# Fitting a minibinder to a hexapeptide repeat transferase

An arginine projects from a helix of the target, with leucines and an isoleucine to one side and lysines, a tryptophan and a histidine to the other. This site belongs to a transferase hexapeptide (six repeat-containing) protein from Bacillota, and facing it is a 68-residue minibinder.

Target sequence: MSELSILLRKIRFASIVSWRKRSAWIKKHDIFMEYGDHILFQPRKLPNDPKLIKFHNNIAIATDVFFCNHDVIHFVLDDEEQKNIKSHIGCIEIMDNVFIGANSIIMPDVRIGPNAIVAAGSVVTKDVLPGKIVGGVPAKVIGDYEELMKERIQESAQISSTVRSERILEEWEKFYSKRG

Starting binder: SPDDDRAAELTERLGEEGERLLELYRESVAAGSPENFDDDAADEAYAILDRNQNLEAVEFVVSKLFLN

Predicted complex (target, then binder):
Amino acid sequence: MSELSILLRKIRFASIVSWRKRSAWIKKHDIFMEYGDHILFQPRKLPNDPKLIKFHNNIAIATDVFFCNHDVIHFVLDDEEQKNIKSHIGCIEIMDNVFIGANSIIMPDVRIGPNAIVAAGSVVTKDVLPGKIVGGVPAKVIGDYEELMKERIQESAQISSTVRSERILEEWEKFYSKRG
Amino acid sequence: SPDDDRAAELTERLGEEGERLLELYRESVAAGSPENFDDDAADEAYAILDRNQNLEAVEFVVSKLFLN
């Protein structure tokens, strides 16, 4: 692929405002090595070497998630003695039923899930095993997927508002009831 | 307009695909914003630009299509 073709692809990708349209476009154009069904993809910057990345099904990727599937450390490590240090790349695989929170960084050679959650702002340096919630820098296990699911089901059953503006007021009332 | 004249000049060099690209460019201007422009039309425009590998056409069309 020419440099101009790569640039055009990146510009086209960035131009897509709707996540629904972006996800459909990704699938239509065979961007990643695998891209399944029911995927919410909010990042507007196309990852480099997208064929190093697989997405299974039922996945939500929040804003500004960065797939760090390669680095250029070899540029710094090479010298005039021609050490021939190769570029470092790795695969990233996102399994079924995964949420990756905003501004997270996914390092190369990582599998996430199935049934896993990455908290916002995390740096994932190792596999995230099935059923785990991870967070932090570097990311560590902080919880359990099924327990969160049960909590969110219970929480949803307690929400009375069907209108966003009313829900916002309810959330502020709840906020202050905990804090006086 | 000067932008319409320049678009016509740049796309004329692309022959039949240039005529189609000019039509798609004008549709994008008429849409007023990127979210109003048809996705299949946008894909077609990018496919034309990609096939023809003409940097002047790319710079002009992309700058006008997506900077508003």

At the start, the binder's third helix meets that arginine, Arg12, and its polar neighbors, while the fourth lies against the target's Leu4, Leu8, Ile11 and Ser15. Each step makes substitutions in the baseline, the best binder so far. All structures and outcomes here are computed predictions, with nothing measured in a lab.

## Step 1: Ala42Asn/Leu49Met

What does Ala42Asn/Leu49Met do to predicted affinity? It lowers it. In the third helix, Ala42 only grazes the target's Arg12, whereas asparagine rests against it. Methionine at 49 meets the target's Leu8 just as leucine does. These contacts do not explain the loss, and neither substitution is kept.

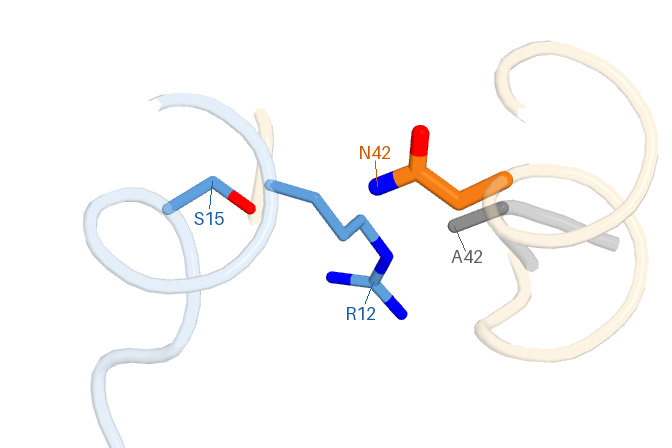
Ala42Asn is shown with the old side chain in gray, the new one in orange and the target's Arg12 and Ser15 in blue. Here and below, any dashes link polar atoms that lie close in one sampled model; the text counts only contacts that most of the models share.

## Step 2: Asp39Ser/Asn54Asp

After Asp39Ser/Asn54Asp, how well is the design expected to bind? About as well as before, so the baseline stays. In the third helix, serine gives up Asp39's packing and salt bridge with the target's Lys21, but keeps the backbone hydrogen bond to Arg12 and adds another bond to it. The binder's Glu35 gains a backbone hydrogen bond to Lys21, so gains may offset losses. Loop position 54 only brushes the target's Leu4 either way.

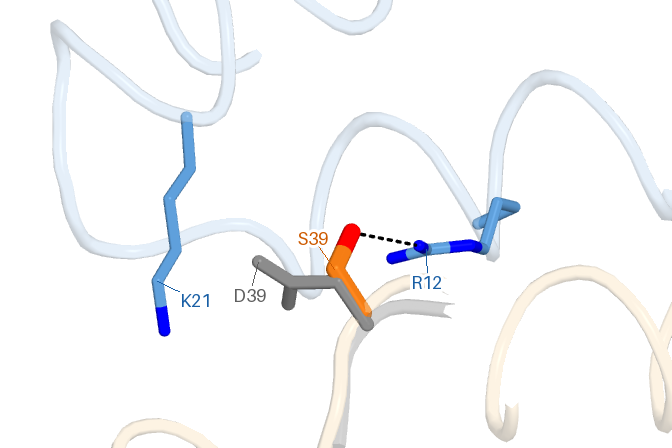
Asp39Ser is shown beside the target's Arg12 and Lys21.

## Step 3: Asp43Glu

Would one anticipate weaker binding from Asp43Glu? No, comparable binding is predicted, and the baseline stands. The longer acid, also in the third helix, keeps the salt bridge to the target's Arg12 and the hydrogen bonds to Trp25 and His29. Both this position and the binder's Asp40 lose their salt bridges to the target's Lys28, apparently at little cost.

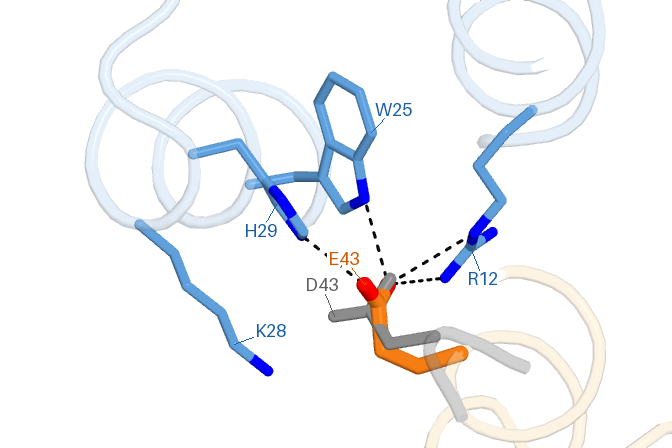
Asp43Glu appears among the target's Arg12, Trp25, Lys28 and His29.

## Step 4: Leu49Pro/Val58Phe

Would Leu49Pro/Val58Phe likely compromise the binder's hold? Yes, severely in the prediction, and the pair is dropped. Leu49 covers the target's Leu8, and Val58 in the fourth helix touches Leu4 and Leu8. The variant cannot be placed reliably on the target. Proline may disrupt the third helix, or phenylalanine may crowd a space that fits valine.

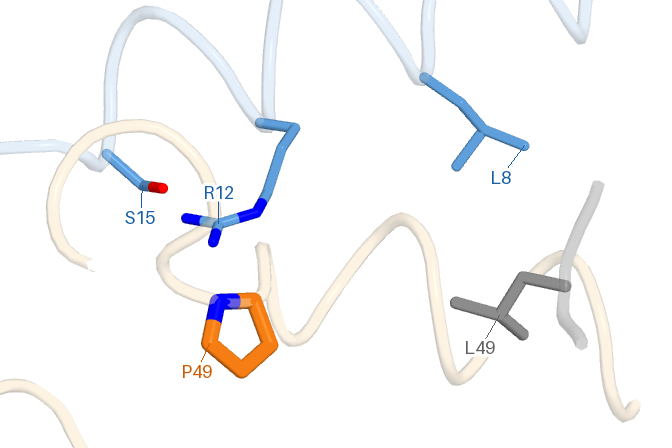
Leu49Pro is laid onto the earlier design's pose, near the target's Leu8, Arg12 and Ser15.

## Step 5: Asp43Glu/Tyr46Phe

What does Asp43Glu/Tyr46Phe do to predicted affinity? It raises it, and both substitutions enter the baseline. Phe46, in the third helix, lies against the target's Leu8, Ile11 and Arg12, as tyrosine does. The bridges to the target's Lys28 disappear as in step 3, while the binder's Asp39 gains one to Arg12.

Since Asp43Glu alone changes little, the gain probably comes from Phe46, by itself or with Glu43. A ring without a hydroxyl may better suit this largely nonpolar patch.

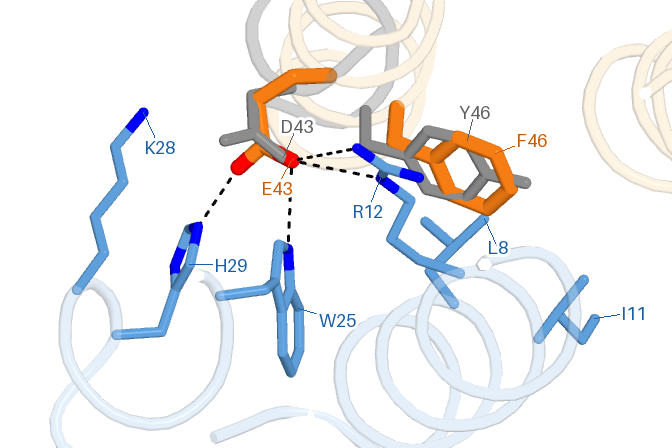
Asp43Glu/Tyr46Phe is shown with the target's Leu8, Ile11, Arg12, Trp25, Lys28 and His29.

## Step 6: Asp39Gln/Gln53Met

After Asp39Gln/Gln53Met, how well is the design expected to bind? Far less well, so neither is kept. Asp39 pairs with the target's Arg12, while Gln53, in the loop after the third helix, hydrogen-bonds to the target's Ser2 and Ser5 and touches Leu4. Glutamine lacks aspartate's charge and methionine lacks glutamine's amide. Either could matter, but no dependable structure emerges to show how.

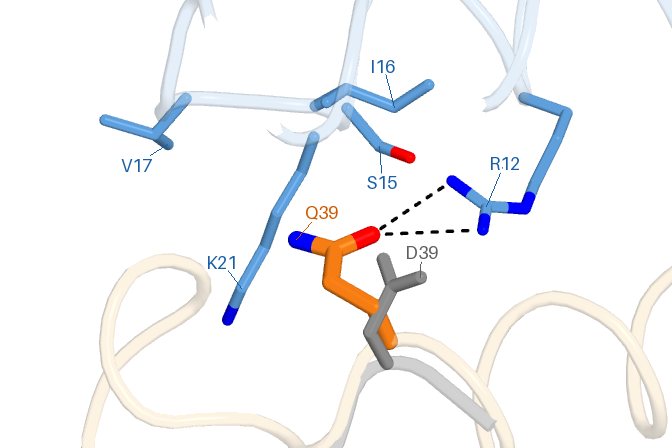
Asp39Gln is drawn with the target's Arg12, Ser15, Ile16, Val17 and Lys21.

## Step 7: Asp39Gln

Would one anticipate weaker binding from Asp39Gln alone? Yes, weaker binding is predicted, and Asp39 stays. Glutamine still touches the target's Lys21, but a simple hydrogen bond to Arg12 replaces the salt bridge and backbone bond. Uncharged serine is tolerated in step 2, so length may matter more than charge. The milder loss than in step 6 suggests that Gln53Met does harm of its own there.

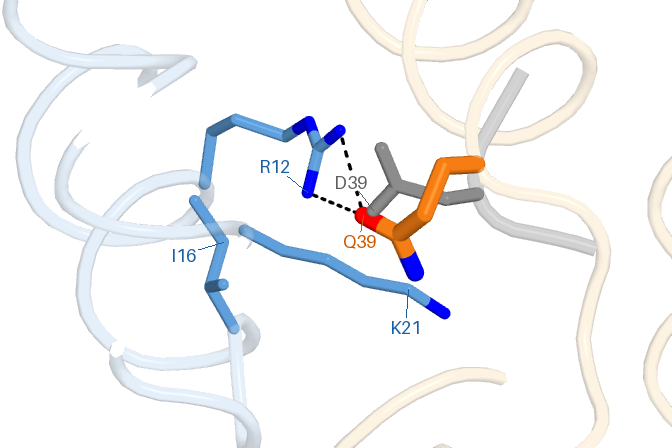
Asp39Gln appears beside the target's Arg12, Ile16 and Lys21.

## Step 8: Phe46Gly

Would Phe46Gly likely compromise the hold? Yes, the modelled hold weakens sharply, and the baseline is unchanged. Glycine removes the ring that covers the target's Leu8, Ile11 and Arg12, and the binder's placement becomes uncertain. Lost packing and a more flexible helix are both plausible causes.

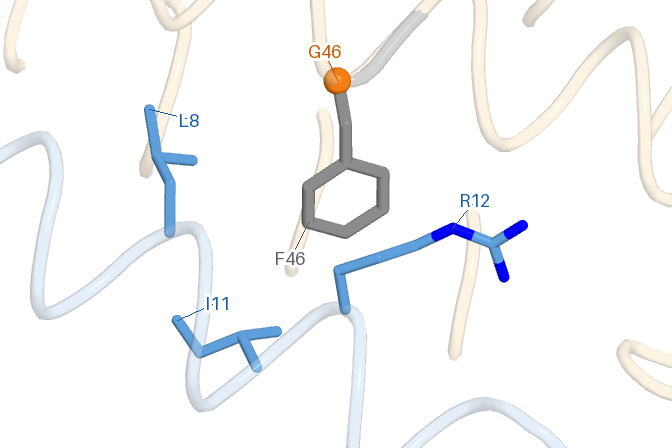
Phe46Gly is overlaid on the earlier pose, facing the target's Leu8, Ile11 and Arg12.

## Step 9: Pro34Tyr

What does Pro34Tyr do to predicted affinity? It raises it, and Tyr34 joins the baseline. Pro34, in the loop before the third helix, makes no lasting contact with the target. Tyrosine reaches the target's Ser15 and hydrogen-bonds to Arg44, while the binder's Glu35 settles against the target's Val17. A large ring with a polar tip seems to extend the interface at its edge.

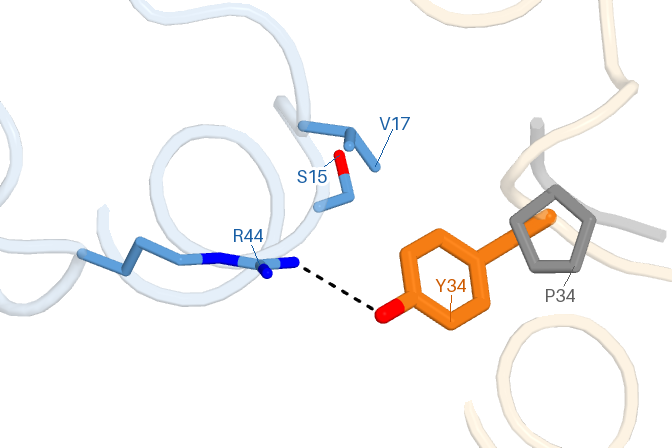
Pro34Tyr is shown with the target's Ser15, Val17 and Arg44.

## Step 10: Phe46Pro

After Phe46Pro, how well is the design expected to bind? Much less well, so Phe46 remains. No trustworthy complex is predicted. Proline probably cannot replace the ring's packing against the target's Leu8, Ile11 and Arg12, and with no backbone amide hydrogen it may also distort the helix.

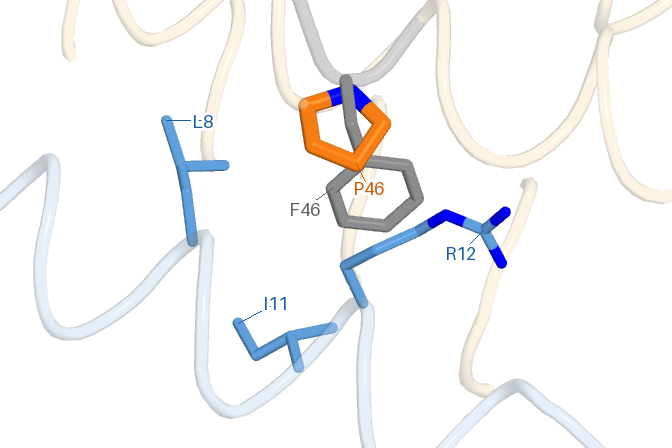
Phe46Pro is laid onto the earlier pose beside the target's Leu8, Ile11 and Arg12.

## Step 11: Phe66Tyr

Would one anticipate weaker binding from Phe66Tyr? No, similar binding is predicted, and the baseline does not change. Either ring, late in the fourth helix, rests on the target's Ile11 and Ser15. Tyrosine adds a hydrogen bond to Ser15, which may merely replace bonds to water.

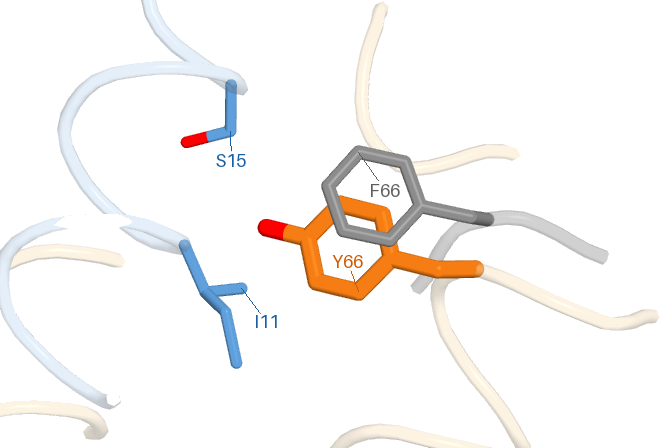
Phe66Tyr is drawn beside the target's Ile11 and Ser15.

## Step 12: Glu43Tyr

Would Glu43Tyr likely compromise the hold? Yes, a far weaker hold is predicted, and Glu43 stays. In the current baseline, it forms salt bridges with both Arg12 and Lys28 of the target and hydrogen-bonds to Trp25 and His29. The variant has no clear placement. This positively charged cluster accepts either acid, so a bulky neutral ring probably mismatches it in charge, size or both.

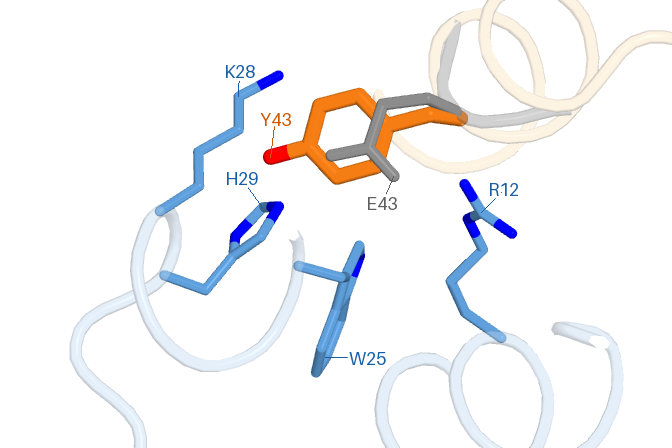
Glu43Tyr is overlaid on the earlier pose among the target's Arg12, Trp25, Lys28 and His29.

## Step 13: Tyr34Asp/Phe66Gly

What does Tyr34Asp/Phe66Gly do to predicted affinity? It lowers it, so both rings are retained. Position 34 loses touch with the target's Ser15 and Arg44, and position 66 with Ile11 and Ser15. The binder's Glu35 also leaves the target's Val17, and Glu43 loses its bridge to the target's Lys28. Both new residues seem too short to reach, though their effects cannot be separated.

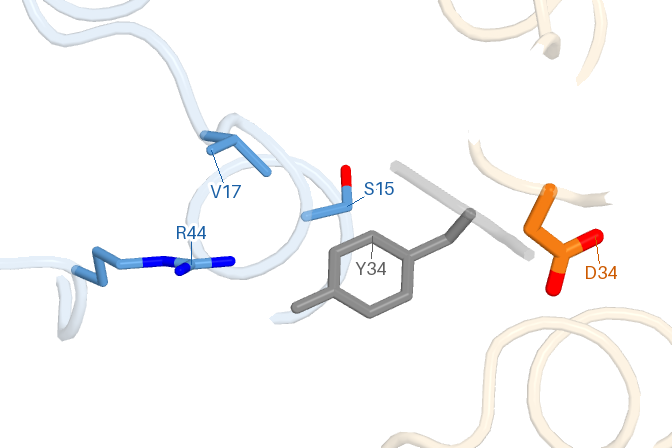
Tyr34Asp appears with the target's Ser15, Val17 and Arg44.

## Step 14: Ala42Gln/Gln53Asn

After Ala42Gln/Gln53Asn, how well is the design expected to bind? Far less well, and the pair is discarded. Glutamine at 42 may crowd the target's Arg12, which alanine just skims. Asparagine at 53 keeps the amide but may fall short of the target's Ser2 and Ser5. The modelled complex is too uncertain to confirm either idea.

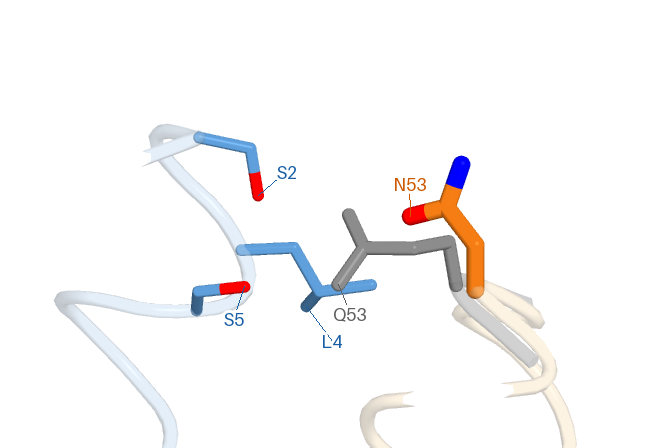
Gln53Asn is shown near the target's Ser2, Leu4 and Ser5.

## Step 15: Phe46Leu

Would one anticipate weaker binding from Phe46Leu? Yes, much weaker binding is predicted, and Phe46 is kept. Leucine is nonpolar and comfortable in helices, yet the variant finds no convincing fit. Taken with glycine and proline, this suggests that the target's Leu8, Ile11 and Arg12 call for a broad aromatic face.

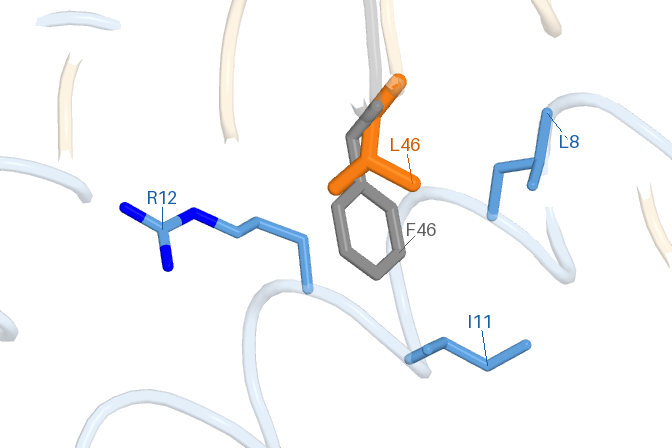
Phe46Leu is drawn with the target's Leu8, Ile11 and Arg12.

## Step 16: Ser28Ala/Phe66Tyr

Would Ser28Ala/Phe66Tyr likely compromise the hold? No, the hold is predicted to tighten, and both substitutions are carried forward. Tyr66 keeps the packing against the target's Ile11 and Ser15, while position 28, in the second helix, has no consistent target contact before or after.

Phe66Tyr alone is neutral in step 11, which points to Ala28 or the combination. The contacts offer no explanation, though alanine may steady the binder's helix.

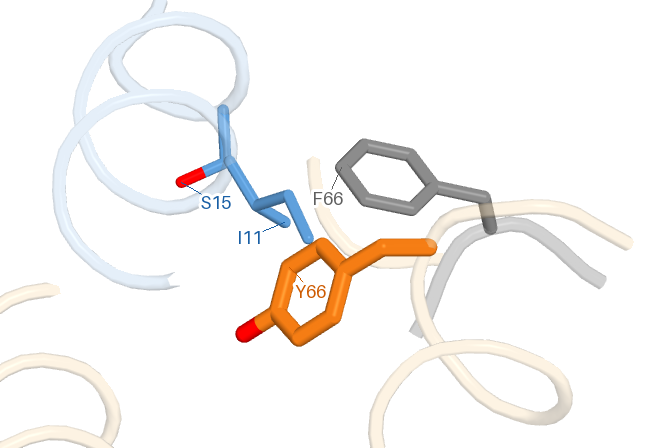
Phe66Tyr appears next to the target's Ile11 and Ser15.

## Step 17: Gln53Ile

What does Gln53Ile do to predicted affinity? It lowers it greatly, so Gln53 stays. Isoleucine might suit the target's Leu4, but its side chain cannot make glutamine's hydrogen bonds to Ser2 and Ser5. No reliable arrangement is predicted. The paired substitutions involving methionine and asparagine fit the inference that this position needs both an amide and enough reach.

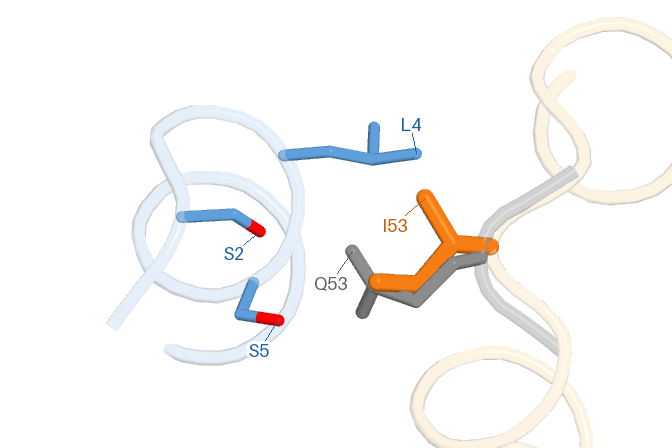
Gln53Ile is shown beside the target's Ser2, Leu4 and Ser5.

## What the target asks of a binder

The best design comes from step 16 and carries Ser28Ala/Pro34Tyr/Asp43Glu/Tyr46Phe/Phe66Tyr. It is predicted to bind far better than the start, and its interface is modelled with confidence.

Final binder: SPDDDRAAELTERLGEEGERLLELYREAVAAGSYENFDDDAAEEAFAILDRNQNLEAVEFVVSKLYLN

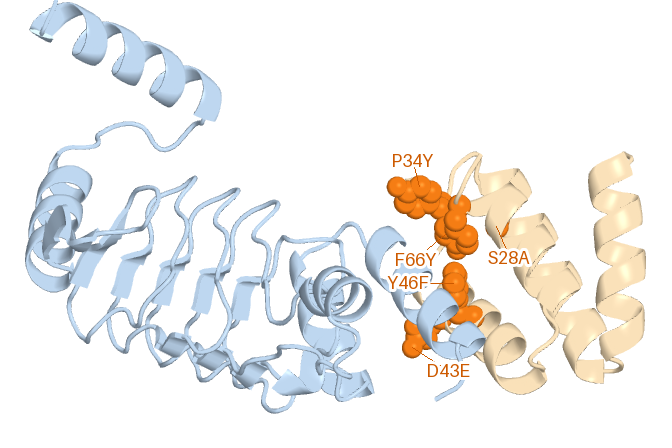
The final complex shows the target in pale blue and the binder in pale orange, with side chains that differ from the start as orange spheres.

The predictions favor a binder that surrounds the target's Arg12 with an aromatic ring at 46, preferably phenylalanine, a short polar residue such as aspartate at 39, and either acid at 43, which also reaches the target's Trp25 and His29.

At one edge, they favor glutamine at 53 for the target's Ser2 and Ser5. At the other, they favor tyrosine at 34 for the target's Ser15 and Arg44, with phenylalanine or tyrosine at 66. The binder's Leu49, Val58 and Val62 cover the target's nonpolar strip of Leu4, Leu8 and Ile11, and alanine at 28 may help from outside the interface.

The predictions argue against losing the ring at 46, replacing Gln53, or placing tyrosine at 43 or glutamine at 39. On the evidence of paired substitutions only, they also discourage enlarging Ala42, combining proline at 49 with bulk at 58, and stripping the rings from 34 and 66.